# Side-chain replacements in an antibody against a Cupriavidus monooxygenase

The target was an antibiotic biosynthesis monooxygenase from Cupriavidus sp. SK-4, or possibly one domain of it. Its site spanned helices, strands and a loop, mixing hydrophobic and charged side chains.

Target sequence: MGVNAMPGSGTVIMTTDLRIKENEEQAAIGILDALAASSRAEQGCVSYCYYRAKGDKATYFLLEKWEDKAAFARHRESAHLRSGLDALAALWELPPAFKAWIEA

The binder was an antibody Fv, made of heavy and light variable domains.

Starting sequences: VH: QVQLQESGPGLVKPSQTLSLSCTVSGGSISSFLVEYSWIRQYPGKGLEWIGYIFYKTVTNYNPSLKSRITISQHTSENQFSLKLNSVTVADTAVYYCARLLLGPIDEDPQSIWGQGTMVTVSS VL: QSVLTQPPSASGSPGQSVTISCTGTSSDIGGDDEISWYQHHPGKAPKLIISEDSDRPSGVPDRFSGSKSGNTASLTVSGLQAEDEAEYYCSSKDEGRRYVFGGGTKLTVL

In silico complex, binder last:
């Protein structure tokens, strides 16, 4: 038994649409910056970035990639994610919208 | 394996508050990527989504019912609940609770539903 | 507010194929919103049979298939069996946040 999964076959790609309450944007950016920095430091994090919609200060888009499901599962249980979610939950105008992706 | 079970009164009088609980067993209610939802079916009609609670406190409700709904998570009891205020006969339905998993981390069934509980609103 | 329209009934004989449609607006079906299909036998919990337009959860027979084209999603049940007699609901998650169900289709196996 020697055949490993093909490159990229276990990769987790996740996007999140965020809508932040009016006047809470700077607080949200601070939380997202800390969360992104901590997440990038995790073993198995391929990338972790967020963006603000052009012309809309309240709308954010998060894009994350993990080497495999195990890396994402560890991230999901991390203290920094829990702290980030606890802080962000008070700032959401709408519930986050999540989507999973695969390589095309 | 995670299971959900609805509980609450089967009969409620008009104008009262309907209170239902959903007990989660075989797993923790404190998951990051799940929505704990309430759905109902009025006799002779289709399914209607009532709302969900996501990550402890973040709720989303069907706009047609929003003014009457409260969904809450009760972590110490591994439960979540529905309160529907000011019920009428139109709220007579089978009520389901469900756990919906999000994203690629779900290696178990993507949705788990309770068996449903019939609630009749009658004088 | 999204509306998903299904035929109220469908029928077929054992061994045949039946297709149930689910039609919405471009913002519901033709956009980013993914369609799920649920099978509901009276007295039981609804069961997810198709997710993400065409994916079958583990344990769902491959004779159930889903597709989407334009503003219409379709559930096809091939090799029709008696136990397929049930109500079938399409569902979408509007803008990734709110669930909408179609009105349901009662499938009768003749």
């Amino acid at each position: 038994m020697g055949v490993n999964a093909m490159p990229g076959s276990g990769t987790v790609i996740m996007t999140t649409d965020l809508r932040i309450k009016e006047n809470e944007e700077q607080a949200a950016i601070g939380i997202l910056d800390a969360l992104a920095a901590s997440s990038r430091a995790e073993q198995g994090c391929v990338s972790y970035c967020y963006y603000r919609a052009k012309g809309d200060k309240a709308t954010y888009f998060l894009l994350e990639k993990w080497e495999d499901k195990a890396a994402f599962a560890r991230h999901r249980e991390s203290a920094h994610l829990r702290s980030g979610l606890d802080a962000l939950a008070a700032l959401w105008e709408l519930p986050p919208a999540f989507k999973a992706w695969i390589e095309a | 394996q995670v299971q959900l079970q609805e509980s609450g009164p089967g009969l409620v009088k008009p104008s009262q508050t309907l209170s239902l609980s959903c007990t989660v067993s075989g797993g923790s209610i404190s998951s990051f990527l799940v929505e704990y939802s309430w759905i109902r079916q009025y006799p002779g009609k289709g399914l209607e989504w009532i709302g969900y609670i996501f990550y402890k406190t973040v709720t989303n409700y069907n706009p047609s019912l929003k003014s009457r709904i409260t969904i809450s998570q009760h972590t110490s009891e591994n439960q979540f609940s529905l309160k529907l205020n000011s019920v009428t006969v139109a709220d007579t339905a089978v009520y389901y609770c469900a756990r919906l998993l999000l994203g690629p981390i779900d290696e178990d069934p993507q949705s788990i539903w309770g068996q449903g509980t019939m609630v009749t609103v009658s004088s | 507010q999204s509306v998903l329209t299904q035929p109220p009934s469908a029928s077929g004989s054992p061994g045949q194929s039946v297709t149930i449609s689910c039609t919405g607006t471009s913002s519901d079906i033709g956009g980013d919103d993914e369609i799920s299909w649920y099978q509901h036998h009276p007295g039981k919990a609804p069961k997810l049979i198709i997710s993400e337009d065409s994916d079958r959860p583990s344990g769902v027979p491959d004779r159930f298939s889903g597709s989407k084209s334009g503003n219409t999603a379709s559930l096809t049940v091939s090799g029709l069996q008696a136990e397929d007699e049930a109500e079938y609901y399409c569902s979408s998650k509007d803008e990734g946040r709110r669930y909408v169900f179609g009105g349901g289709t009662k499938l009768t196996v003749l």

All structures and outcomes here came from prediction, and real binding may differ. Numbering runs sequentially along each chain, not by an antibody scheme. Binder residues are marked heavy or light; the rest belong to the target.

## Heavy Phe32 to Trp, Leu33 to Glu and Phe54 to Tyr

The first design put tryptophan in place of heavy Phe32, glutamate in place of heavy Leu33 and tyrosine in place of heavy Phe54. The original residues had touched, respectively, Leu85 and Phe98; Met14, Phe72 and Phe98; and Trp92, Pro96 and Phe98.

Predicted binding was stronger than at the start, making this the running best. Heavy Trp32 additionally reached Arg76 and Leu81, heavy Glu33 formed a salt bridge with Arg76, and heavy Tyr54 lay against Trp92, Pro95 and Pro96. The broader ring and new charge pair plausibly helped, though their shares could not be separated.

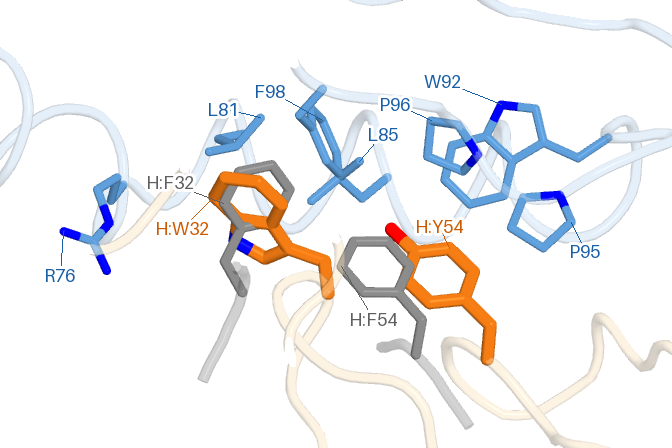
Heavy Phe32 to Trp and Phe54 to Tyr near Arg76, Leu85, Trp92 and Phe98, with old side chains gray, new ones orange and target residues blue. Each close-up shows one of several predicted models, with close polar atoms joined by dashes; some don't hold up in repeat predictions, and the text doesn't count them.

## Heavy Tyr55 to Leu, heavy Ile105 to Leu and light Arg97 to Ile

Leucine went in place of both heavy Tyr55 and heavy Ile105, and isoleucine in place of light Arg97. The tyrosine had hydrogen-bonded to Asp86 while touching Leu85, Ala89 and Trp92. Heavy Ile105 had contacted Met14 and Phe98, and the arginine had bonded to the Pro95 backbone and touched Ala97.

Predicted binding was far weaker, and the antibody could not be placed reliably. Removing two hydrogen-bond donors may have cost it its anchors.

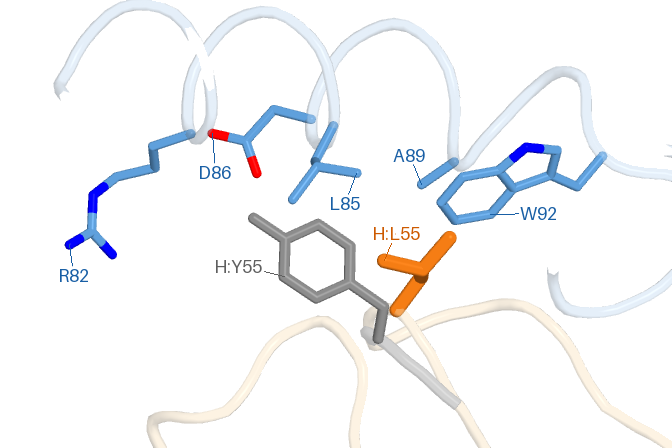
Heavy Tyr55 to Leu, laid onto the earlier pose, near Leu85, Asp86, Ala89 and Trp92.

## Heavy Tyr52 to Leu and Glu107 to Asp

This design had leucine in place of heavy Tyr52, which rested on Pro95, and aspartate in place of heavy Glu107, which paired with Lys69.

The pair weakened predicted binding. The leucine found no lasting contact, and the aspartate only grazed Lys69. Both probably fell short of their partners.

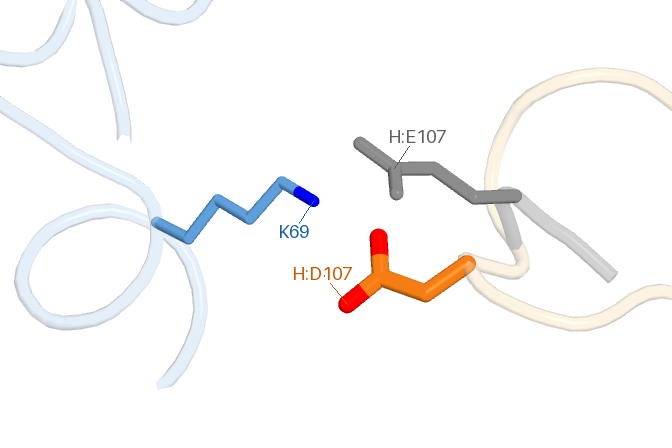
Heavy Glu107 to Asp beside Lys69.

## Heavy Glu33 to Val

The only replacement was valine in place of heavy Glu33, the salt-bridge partner of Arg76.

Binding was predicted to be far weaker, with no dependable pose. This isolated change suggested that the glutamate mattered greatly, probably because a short, nonpolar side chain offers arginine no compensating charge.

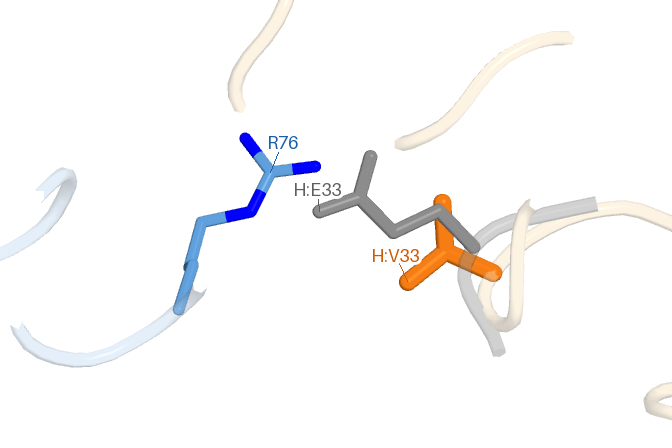
Heavy Glu33 to Val beside Arg76.

## Heavy Trp32 to Phe and Tyr54 to Met

Phenylalanine returned in place of heavy Trp32, which touched Arg76, Leu81, Leu85 and Phe98. Methionine went in place of heavy Tyr54, the neighbor of Trp92, Pro95 and Pro96.

Predicted binding fell below the running best. The phenylalanine kept the same partners, while the methionine met only Pro96 and Phe98. Smaller or more flexible side chains may have covered this surface less well.

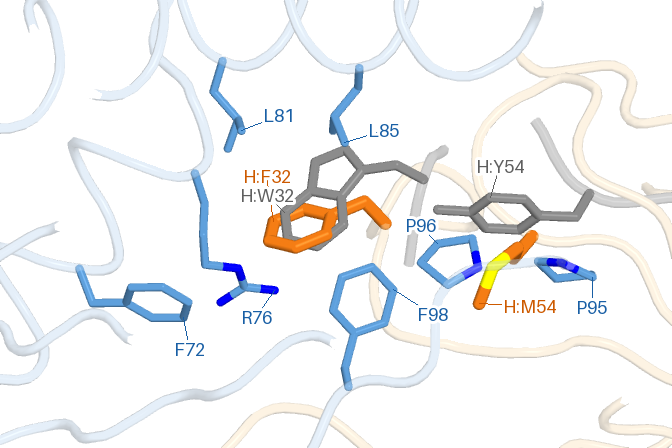
Heavy Trp32 to Phe and Tyr54 to Met near Arg76, Leu85, Pro96 and Phe98.

## Heavy Glu33 to Met and light Arg97 to His

Here methionine stood in place of heavy Glu33 and histidine in place of light Arg97, residues that had held Arg76 and the Pro95 backbone, respectively.

The result was much weaker predicted binding. The pose shifted, with the methionine against Met14, Phe72 and Phe98 and the histidine against Lys99. The new packing apparently could not make up for the lost polar links.

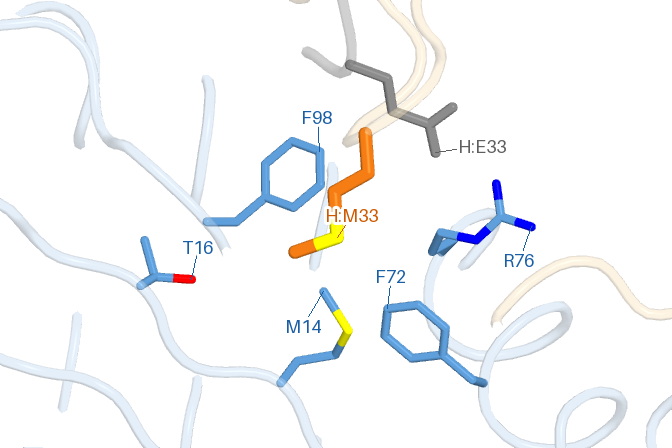
Heavy Glu33 to Met among Met14, Phe72, Arg76 and Phe98.

## Heavy Glu33 to Asn, heavy Leu102 to Pro and light Asp33 to Phe

Asparagine went in place of heavy Glu33, proline in place of heavy Leu102 and phenylalanine in place of light Asp33. Only the glutamate had a steady partner, Arg76.

Predicted binding weakened. The asparagine hydrogen-bonded to Arg76, while the other two made no lasting contact. A neutral amide may only partly substitute for a charge, although the proline could also have altered its loop.

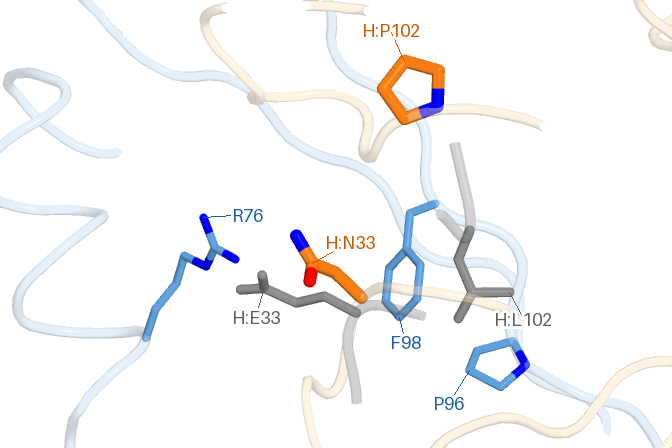
Heavy Glu33 to Asn and Leu102 to Pro near Arg76, Pro96 and Phe98.

## Heavy Tyr55 to Lys and light Arg97 to Leu

This design carried lysine in place of heavy Tyr55, which bonded to Asp86 and covered nearby side chains, and leucine in place of light Arg97, which bonded to the Pro95 backbone.

It was predicted to bind far more weakly. The lysine paired with Asp86 and touched Ala89, but heavy Lys56 lost its own bridge to Asp86. The leucine rested on Leu94. One salt bridge seemingly just displaced another, while a ring and a backbone bond were lost.

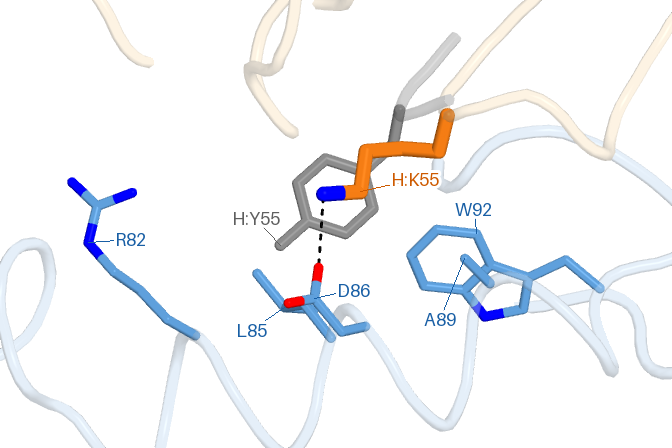
Heavy Tyr55 to Lys near Leu85, Asp86, Ala89 and Trp92.

## Heavy Tyr55 to Ala, Leu102 to Phe and Pro104 to Ile

Alanine went in place of heavy Tyr55, phenylalanine in place of heavy Leu102 and isoleucine in place of heavy Pro104. The tyrosine had covered the patch around Asp86, the leucine had no steady partner, and the proline had touched Phe98 and Lys99.

Predicted binding dropped sharply. The alanine lost steady contact, the phenylalanine just brushed Phe98, and the isoleucine scarcely reached Ala100. Lost packing in two places was a likely cause.

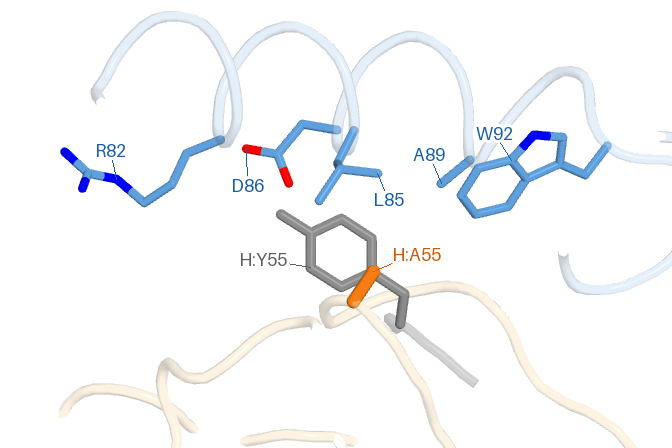
Heavy Tyr55 to Ala near Leu85, Asp86, Ala89 and Trp92.

## Heavy Gly103 to Ile

Isoleucine was put in place of heavy Gly103, which had no regular contact with the target.

Predicted binding grew stronger, and this design became the running best. The isoleucine settled against Met14, Phe72 and Phe98, the hydrophobic patch that heavy Leu33 had originally touched. It probably filled space that glycine left empty, letting the binder cover this patch while keeping heavy Glu33.

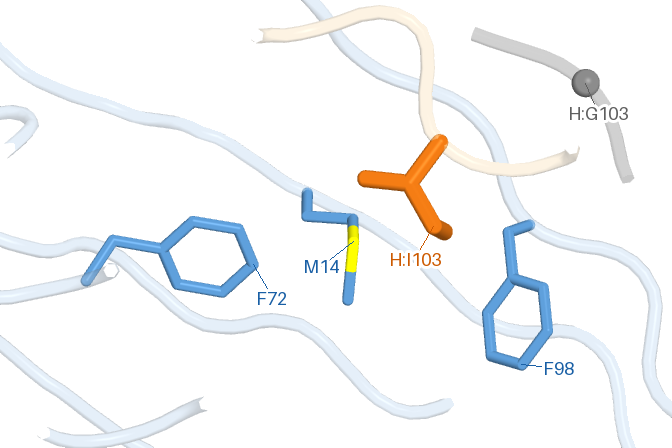
Heavy Gly103 to Ile near Met14, Phe72 and Phe98, with the old binder laid onto the new pose.

## Heavy Tyr54 to Phe and light Glu95 to Asp

Phenylalanine went in place of heavy Tyr54, then touching Trp92, Pro96 and Phe98, and aspartate in place of light Glu95, which grazed Leu94.

Though both replacements were conservative, predicted binding was far weaker. The phenylalanine kept those partners and added Pro95, the aspartate brushed Ala97, and heavy Ile103 lost Phe72. The contacts did not explain so large a fall.

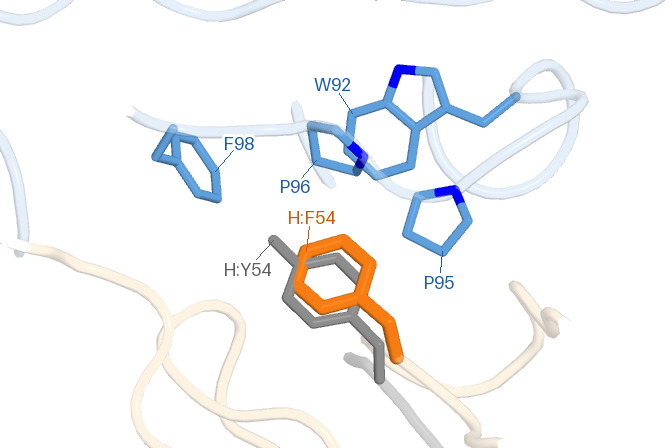
Heavy Tyr54 to Phe near Trp92, Pro95, Pro96 and Phe98.

## Light Ile35 to Val

This design had valine in place of light Ile35, which lacked steady target contact.

Predicted binding was essentially unchanged, and the running best stood. The valine also stayed clear of the target, so trimming one carbon presumably mattered little.

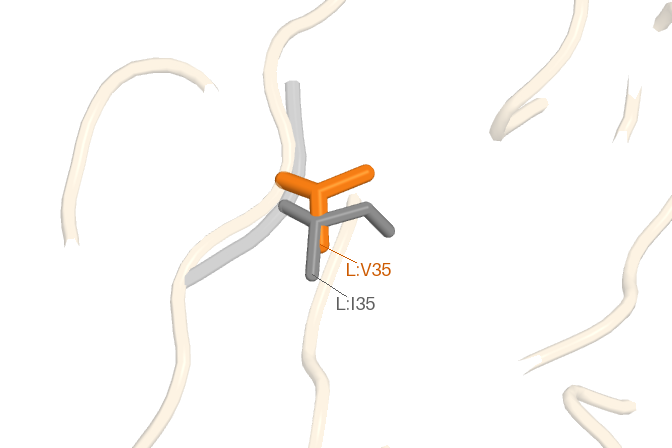
Light Ile35 to Val, with no target residue close enough to draw.

## Heavy Leu102 to Arg and light Gly96 to Arg

Arginine went in place of both heavy Leu102, by now touching Phe98, and light Gly96, which barely reached Leu94.

With stronger predicted binding, this became the running best. Heavy Arg102 kept the Phe98 contact and hydrogen-bonded to the Pro96 backbone, while light Arg96 paired with Glu93 and lay along Leu94. Arginine's long stem and charged tip likely suited this loop's mix of nonpolar surface and exposed oxygens, though neither replacement was tested alone.

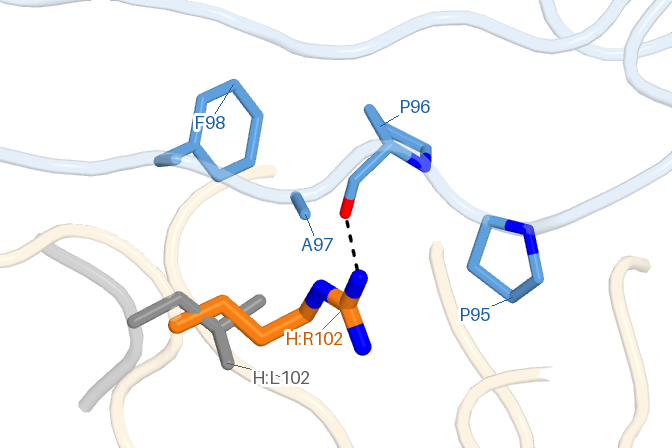
Heavy Leu102 to Arg beside Pro95, Pro96, Ala97 and Phe98.

## Light Ile35 to Val alongside the arginines

Valine was again tried in place of light Ile35, still without a target partner.

Predicted binding held about level, and the replacement was not kept. As before, the valine made no steady contact.

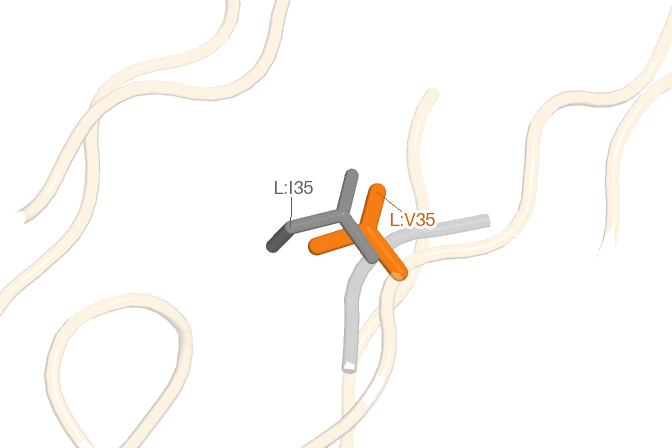
Light Ile35 to Val, with no target residue within drawing range.

## Heavy Val58 to Lys

Lysine went in place of heavy Val58, which rested on Trp92 and Pro95.

Little changed in predicted binding, so the valine stayed. The lysine hydrogen-bonded to the backbone of Trp92 and Glu93 and still touched Pro95. Lost contacts, including heavy Glu107's bridge to Arg76, may have offset the gain.

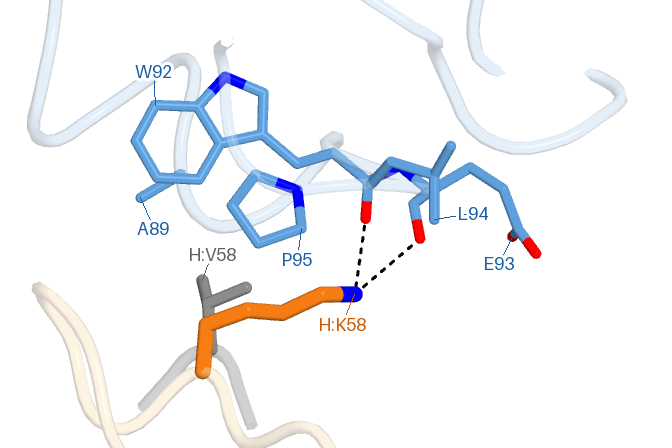
Heavy Val58 to Lys near Trp92, Glu93 and Pro95.

## Heavy Glu107 to Asp

Aspartate was tried alone in place of heavy Glu107, whose partner was now Arg76.

Predicted binding stayed about the same, and the running best was retained. The aspartate kept the bridge and heavy Asp108 added another, suggesting that either acid could reach Arg76.

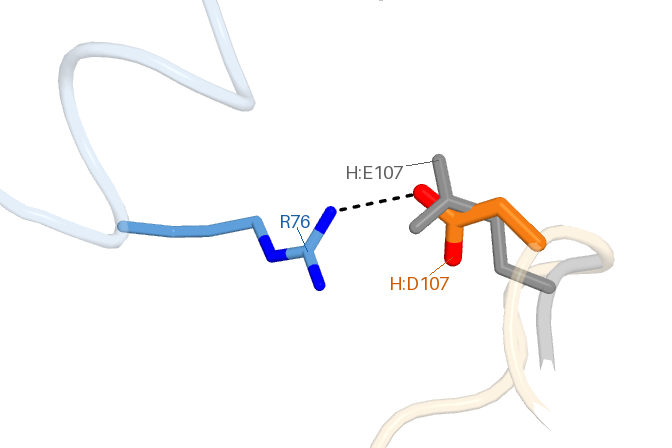
Heavy Glu107 to Asp beside Arg76.

## What the predictions favored

The best design overall carried heavy Trp32, Glu33, Tyr54, Arg102 and Ile103, with light Arg96. Its predicted binding was far stronger than at the start, and its interface was modelled with confidence.

Final sequences: VH: QVQLQESGPGLVKPSQTLSLSCTVSGGSISSWEVEYSWIRQYPGKGLEWIGYIYYKTVTNYNPSLKSRITISQHTSENQFSLKLNSVTVADTAVYYCARLLRIPIDEDPQSIWGQGTMVTVSS VL: QSVLTQPPSASGSPGQSVTISCTGTSSDIGGDDEISWYQHHPGKAPKLIISEDSDRPSGVPDRFSGSKSGNTASLTVSGLQAEDEAEYYCSSKDERRRYVFGGGTKLTVL

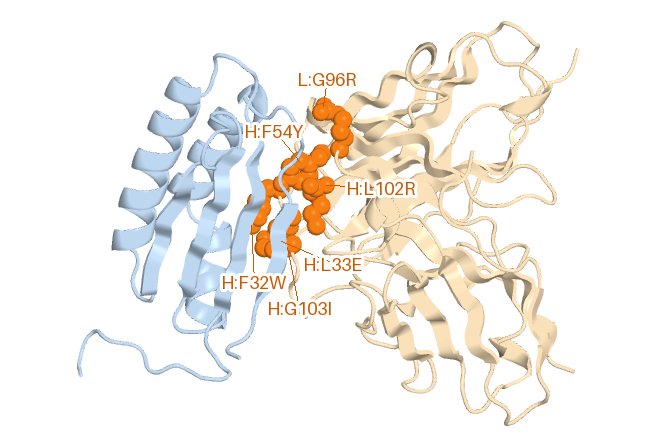
The final complex, with the target pale blue, the binder pale orange and side chains differing from the start as orange spheres.

The predictions favored an acid at heavy 33 facing Arg76 and a hydrophobic side chain at heavy 103 against Met14 and Phe72, the two preferences supported by single replacements. With less certainty, they favored aromatic rings at heavy 32, 52, 54 and 55, covering the surface from Leu81 to Phe98, with heavy Tyr55 and Lys56 engaging Asp86. Arginines at heavy 102, light 96 and light 97 suited Glu93 and the backbone of Pro95 and Pro96. Heavy 58, heavy 107 and light 35 tolerated the single replacements tried.

The changes to avoid were removing the charge at heavy 33 and replacing heavy Tyr54, heavy Tyr55 or light Arg97. Every design that replaced one of those last three had weaker predicted binding, though always with other replacements present.